Substitutions in a minibinder against a DUF1987 domain-containing protein

The target is a DUF1987 domain-containing protein from Catalimonadaceae.

Target sequence: MEPLQIAATPTSPEVQMNAQKGHFILRGVSDEEDALGFYFPLIQWMDNYVQHSQDHTTLDIQLKYFNTASAKALFEIVKRMGVLHKSGKNIEVNWFYDAEDPVLKEDIEQFADLTDVPINVTSGAQLS

Starting binder: SRELMREILDEVSALVDLAMEGGPEAQRRASRIVSAEPTPEERLERLRRLRRVLRPERRERRAAQ

Modelled complex:
């Protein structure tokens, strides 16, 4: 399965979806008005990945900001991580935030309260 | 409320699943519907309207977020 890679823009995140490693990264800013339009290719990619997934899959989220439309799309991505878990695979979902941004931390915690998929909300070190 | 937000997200998820099966046109329609979700002000007005309808009916005000 080919990786999905998208370069960051001022309003959309960098995307790295690596099927061989089972490692997905979202990094930057998610502020598109048509957020589902941006995320539909990722959702479609993940629907294909879940059919032939690795035994362990990690989703790392390093979004400095996400709007309400992005949150709805991110729930669909996190739901696909849940599909893997229900099929007997190991999953890890990490959401990294800047410790000096309490508004972002609160937004992430509200997101995490609305899904059954466990999310590790982590401050400090950023992934490269 | 948390339960109401989860019901909204369940409806969004069902819409996304249909859009994934329906192709690009269905995806554009789904994106438009999801993007048209009420602002906090519009949500508050919808709740106020619901309270007006329900007020003599002994029901509590629906939770605002």
């Amino acid at each position: 399965m080919e990786p999905l890679q998208i370069a960051a823009t001022p309003t959309s995140p960098e995307v790295q979806m690596n099927a061989q490693k089972g490692h997905f990264i979202l990094r930057g800013v998610s502020d598109e008005e048509d957020a589902l339009g941006f995320y539909f290719p990722l959702i479609q990619w993940m629907d294909n990945y879940v059919q032939h997934s690795q035994d362990h899959t990690t989703l790392d989220i390093q979004l400095k900001y996400f709007n309400t439309a992005s949150a709805k799309a991110l729930f669909e991505i996190v739901k696909r991580m849940g599909v893997l878990h229900k099929s007997g695979k190991n999953i890890e979902v990490n959401w990294f935030y800047d410790a000096e941004d309490p508004v972002l931390k609160e937004d992430i915690e509200q997101f995490a309260d609305l899904t059954d998929v466990p999310i590790n909300v982590t401050s400090g070190a950023q992934l490269s | 409320s948390r339960e109401l937000m989860r019901e909204i997200l369940d409806e969004v998820s069902a819409l996304v699943d249909l859009a994934m099966e329906g192709g690009p046109e269905a995806q554009r329609r789904a994106s438009r519907i999801v993007s048209a979700e009420p602002t906090p002000e519009e949500r508050l007005e919808r709740l106020r309207r619901l309270r007006r309808v329900l007020r003599p009916e002994r029901r509590e005000r629906r939770a605002a977020q």

The structures and binding effects described here all come from prediction rather than measurement.

1. The first round pairs L9I with D17A and comes out level with the starting design in the prediction. Ile9 keeps leucine's contacts with the target's Phe75 and Leu114 but loses Lys72, which the binder's Arg43 now approaches despite their like charges. Ala17 gives up salt bridges to the target's Lys79 and Arg80, but also removes a negative charge beside its Glu76, so the effects may offset each other. The starting design remains the baseline.

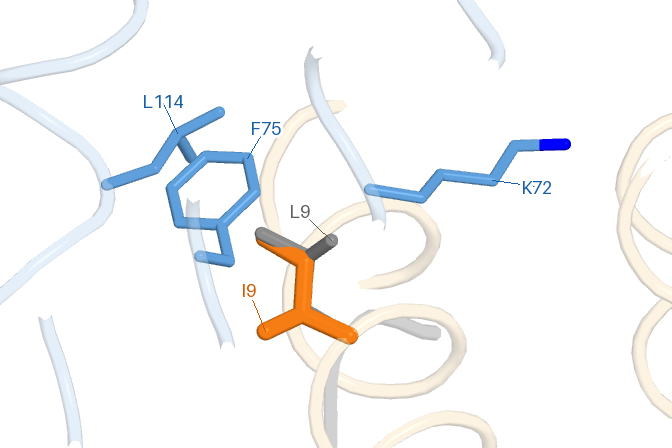
L9I beside the target's Lys72, Phe75 and Leu114, with the old side chain gray, the new one orange and target residues blue. Dashes in these pictures mark polar contacts in a single prediction; only those that persist from model to model count as bonds in the text.

2. L9V with V16F comes out behind in the prediction. In the baseline, Val16 sits on the first helix against the target's Leu36, Ile43 and Glu76. The variant has no reliable placement on the target. A phenyl ring may crowd that site, or Val9 may be too short to reach the target's Phe75 and Leu114.

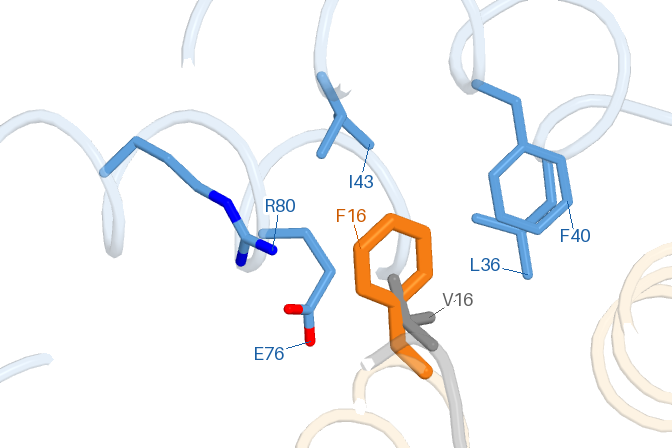
V16F among the target's Leu36, Phe40, Ile43, Glu76 and Arg80.

3. V12I makes no real difference to the prediction and is not kept. Either side chain rests against the target's Lys72, and the extra carbon finds no new partner.

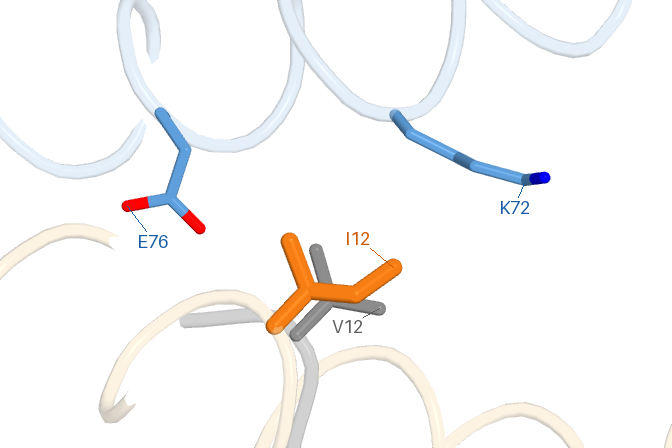
V12I with the target's Lys72 and Glu76.

4. Together, D17E, M20Y, S31I and V34S fall behind the baseline in the prediction. They alter both contacting helices, including Met20 against the target's Phe40, Ile43 and Gln44, Ser31 hydrogen-bonded to its Asp34, and Val34 against its Leu36 and Lys72. The resulting complex is too uncertain to interpret, and no single substitution can be blamed.

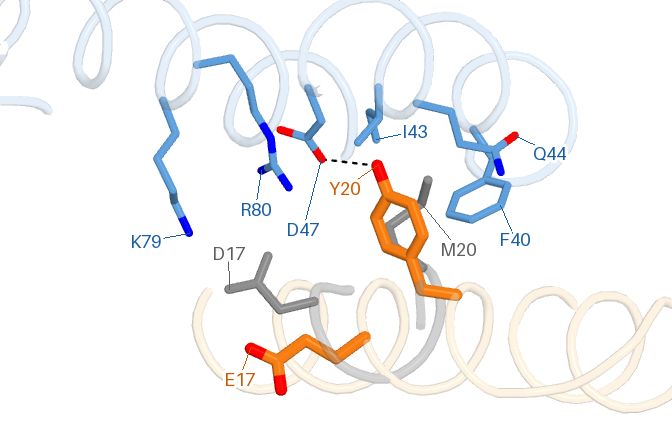
M20Y and D17E near the target's Phe40, Ile43, Gln44, Lys79 and Arg80.

5. With V16Q alone, the design comes out far behind in the prediction. No dependable binding geometry emerges, but valine's nonpolar partners on the target, Leu36 and Ile43, suggest a reason. A longer, polar amide would probably shed water here without finding hydrogen bonds in return.

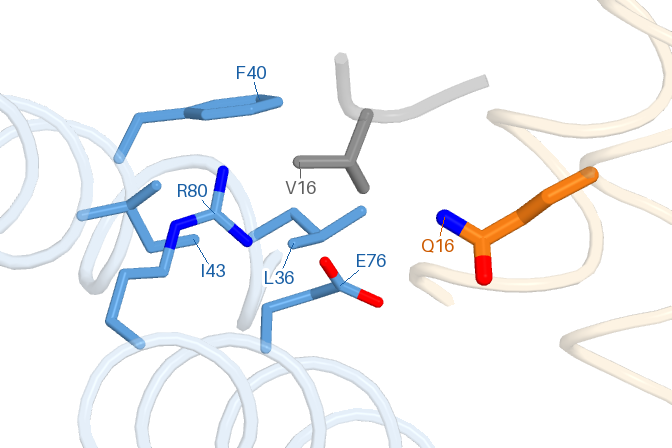
V16Q overlaid on the baseline's pose, with the target's Leu36, Phe40, Ile43 and Glu76.

6. M20I comes out ahead in the prediction and becomes the baseline. Ile20 meets the same target residues as methionine, Phe40, Ile43 and Gln44, so the contacts alone do not explain the gain. A stiffer, branched side chain may lose less freedom in covering that surface.

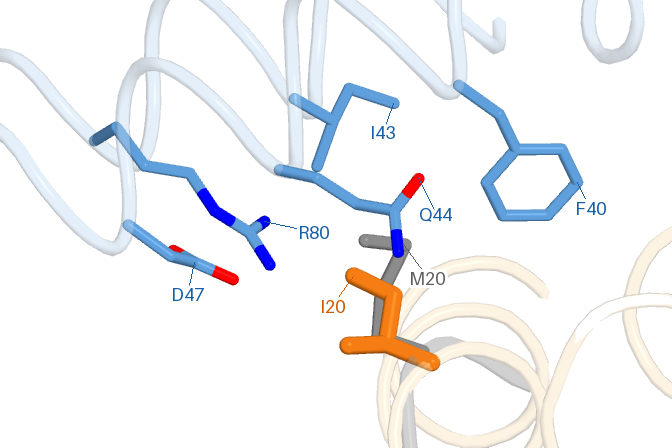
M20I beside the target's Phe40, Ile43 and Gln44.

7. The prediction puts R43E ahead, and it is carried forward. Arg43, on the binder's third helix, has no consistent partner, whereas Glu43 forms a salt bridge with the target's Lys72. That lysine loses a hydrogen bond to the backbone of the binder's Val34. Reversing a positive charge near it plausibly more than repays the loss.

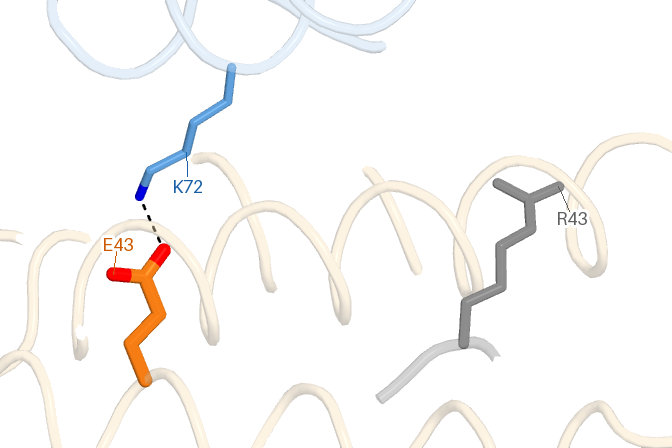
R43E and the target's Lys72, with the old binder overlaid on the new pose.

8. S31T and P38L come out far ahead in the prediction, and both enter the baseline. On the second helix, Thr31 keeps the hydrogen bond to the backbone of the target's Gly37 and trades the one to Asp34 for packing against Asp34 and Leu36. The binder's Val34 also gains the target's Ala69. Position 38, in a binder loop, makes no lasting contact before or after, though replacing proline could change how the helices settle. Either substitution could be responsible.

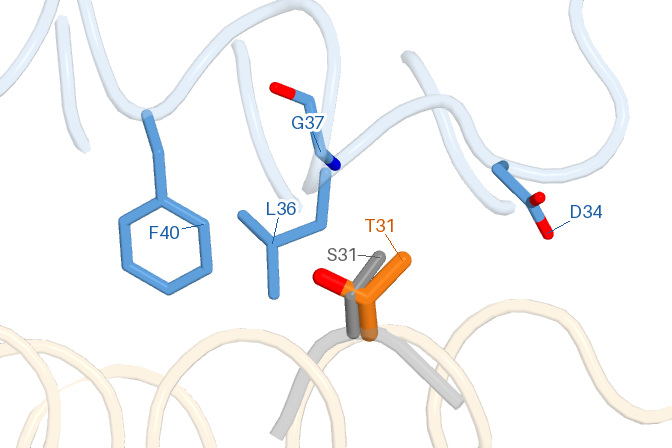
S31T with the target's Asp34, Leu36, Gly37 and Phe40.

9. This round combines L9Y, A30V, T31S and V53E, and moves ahead in the prediction, so all four are kept. Leu9 at this stage touches the target's Phe75 and Leu114, while the larger Tyr9 also spans Ala71 and Lys72. Val30 and the restored Ser31 only graze the target, and Glu53 has no regular contact. A hydrogen bond to the backbone of the target's Asp113 passes from the binder's Arg2 to Arg6. Tyrosine's broader packing is an appealing explanation, but it is not tested separately.

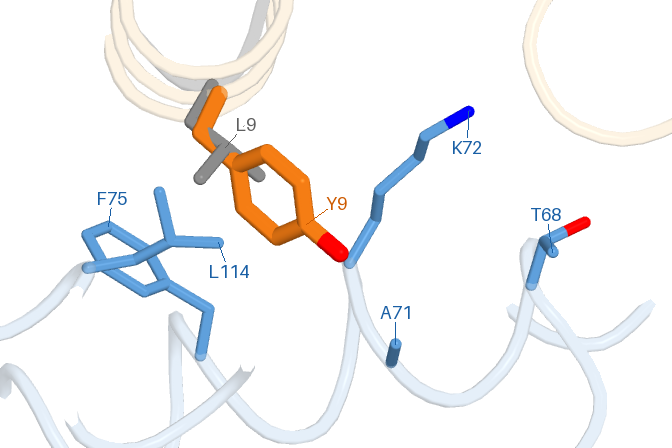
L9Y among the target's Ala71, Lys72, Phe75 and Leu114.

10. R2Y, R6I, I8W and Q27Y leave the design far behind in the prediction. In the baseline, Arg2 forms a salt bridge with the target's Asp113 and Arg6 bonds to that residue's backbone, while Ile8 brushes the target's Lys72 and Gln27 lies on its Phe40. The variant cannot be placed with confidence. Losing both arginines, adding bulky rings, or both could account for this.

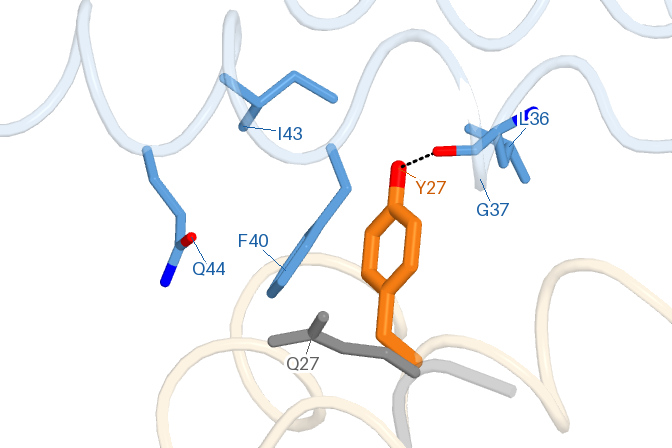
Q27Y near the target's Leu36, Gly37, Phe40, Ile43 and Gln44.

11. R6N comes out about even in the prediction, and the baseline stands. Asn6 loses the hydrogen bond to the target's Asp113 and only skims Leu114. The binder's Arg2 salt bridge also goes, as does Val16's contact with the target's Leu36. The polar links to Asp113 therefore seem to contribute little.

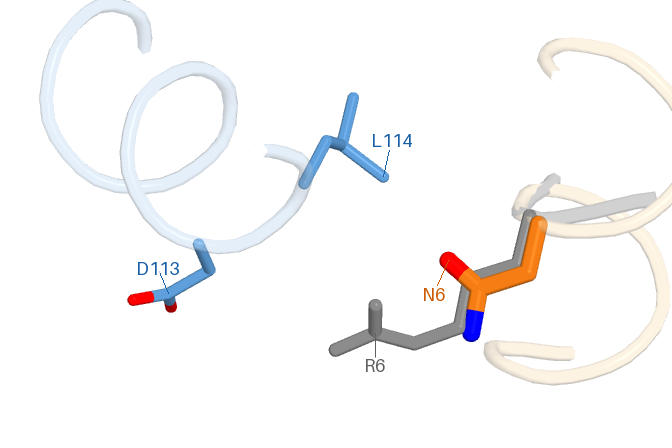
R6N beside the target's Asp113 and Leu114.

12. Y9W with V34P lands far behind in the prediction. Trp9 retains all of tyrosine's partners, but Pro34 loses the target's Leu36, Ala69 and Lys72. The binder's links to Asp113 and its salt bridge to Lys79 also disappear, although Ile20 and Val30 gain some packing. Proline, which lacks a backbone NH and can distort a helix, is the likelier cause, but tryptophan is not cleared.

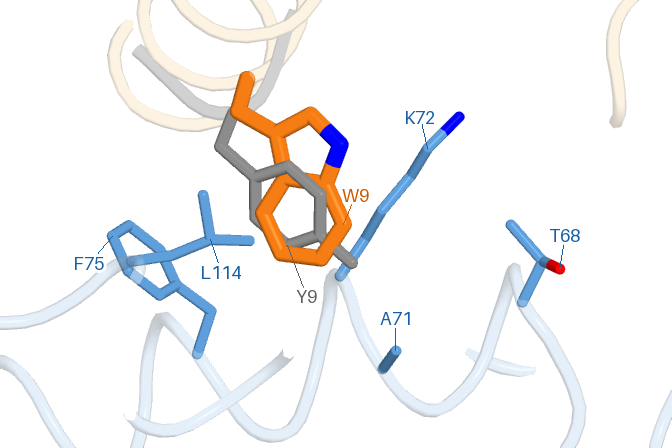
Y9W with the target's Ala71, Lys72, Phe75 and Leu114.

13. E43L ties with the baseline in the prediction and is not adopted. The salt bridge to the target's Lys72 gives way to a glancing contact, and the binder's Arg6 loses its hydrogen bond. Since a neutral residue does about as well, the gain in round 7 may owe more to removing arginine than to forming the bridge.

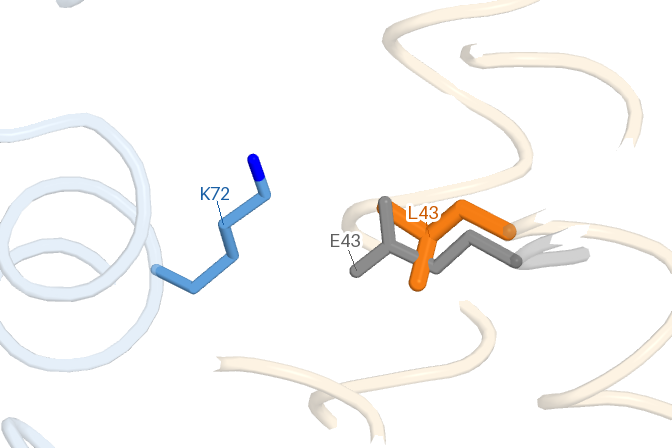
E43L next to the target's Lys72.

14. For A19V the prediction is essentially unchanged, so alanine stays. Both residues lie against the target's Phe40. The binder's Ile20 picks up the target's Ile43 and bonds through its backbone to Gln44, while Val16 loses the target's Leu36, which looks like a redistribution of contact without net benefit.

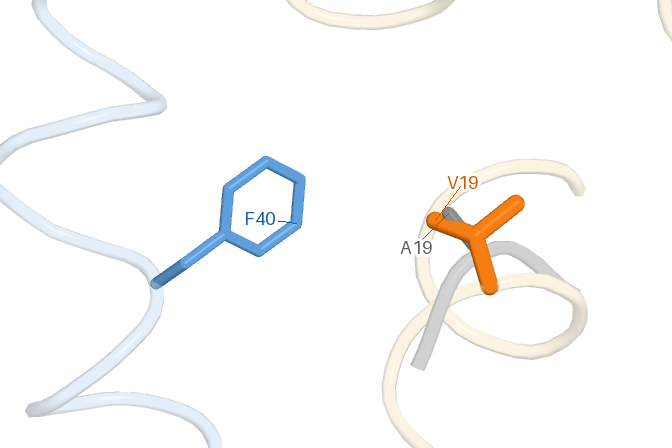
A19V beside the target's Phe40.

15. S13A finishes level in the prediction and is set aside. Ser13 hydrogen-bonds to the target's Glu76 and Lys79, whereas Ala13 reaches only Glu76, through its own backbone. The binder's Val16 again loses the target's Leu36. The hydroxyl appears dispensable, perhaps because water serves those charged groups equally well.

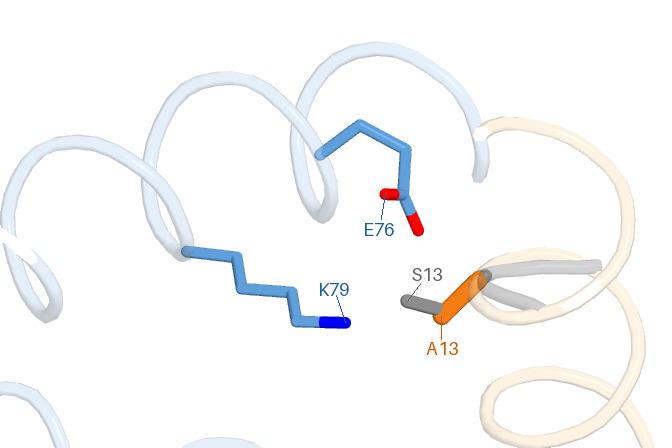
S13A with the target's Glu76 and Lys79.

16. V34F comes out far behind in the prediction. Phe34 still touches the target's Leu36, Ala69 and Lys72, and the binder's Arg6 and Val30 even gain contacts, so lost partners are not the explanation. The ring may be too large to let the second helix seat properly.

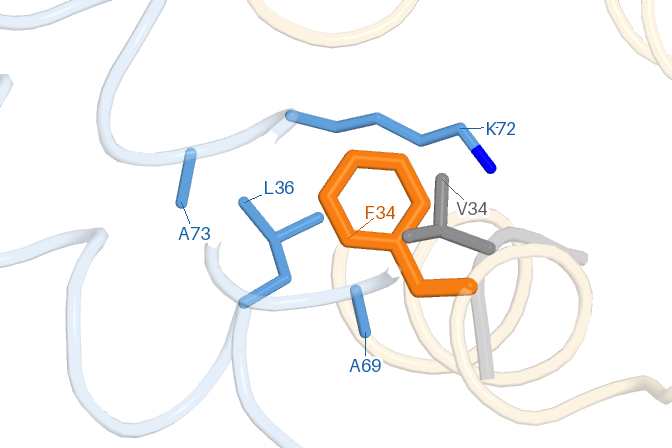
V34F among the target's Leu36, Ala69, Lys72 and Ala73.

17. R2H and V16N together drop far behind in the prediction. His2 loses the salt bridge to the target's Asp113 and scarcely reaches Leu114. Asn16 keeps the target's Glu76 but loses Leu36, Phe40 and Ile43, and the binder's Ala19 also comes off Phe40. Given rounds 5 and 11, the polar residue at position 16 is the more probable cause.

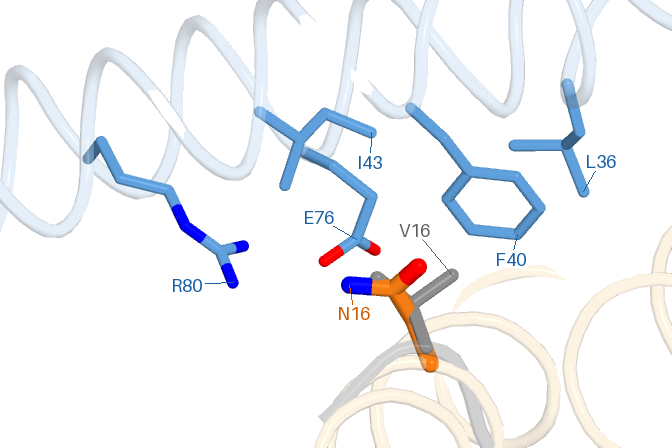
V16N with the target's Leu36, Phe40, Ile43 and Glu76.

The best design overall is the baseline from round 9, which comes out far ahead of the start in the prediction and has a confidently modelled interface. It carries L9Y, M20I, A30V, P38L, R43E and V53E, with position 31 back at serine.

Final binder: SRELMREIYDEVSALVDLAIEGGPEAQRRVSRIVSAELTPEEELERLRRLRRELRPERRERRAAQ

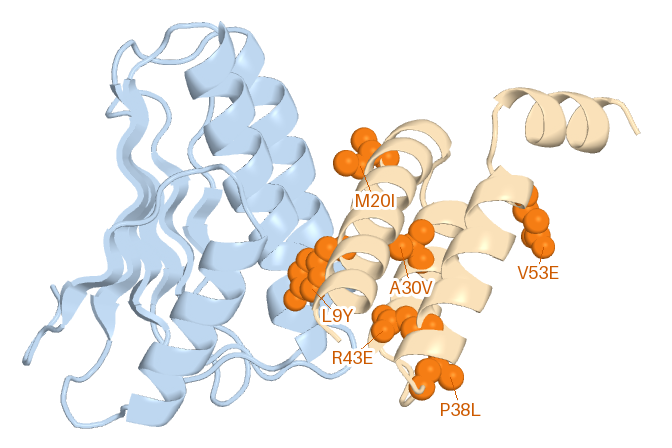
The final complex, with the target pale blue, the binder pale orange and side chains that differ from the start as orange spheres.

For this target, the predictions favor compact nonpolar side chains at the center of the interface. The binder's Val16 fits against the target's Leu36, Phe40 and Ile43, Val34 against its Leu36, Ala69 and Lys72, and Ile20 against its Phe40 and Gln44. Tyrosine at binder position 9 covers the target's surface around Phe75 and Leu114, though it, like the binder's Leu38, is supported only in combination with other substitutions.

Near the target's Lys72, the predictions favor glutamate over arginine at binder position 43, with leucine doing about as well as glutamate. The polar contacts of the binder's Arg6 and Ser13 appear optional, and positions 12 and 19 accept slightly larger aliphatic residues without gain. The clearest things to avoid are a polar amide at position 16 and an aromatic ring at 34. Combined substitutions also cast doubt on phenylalanine at 16 and on proline or serine at 34.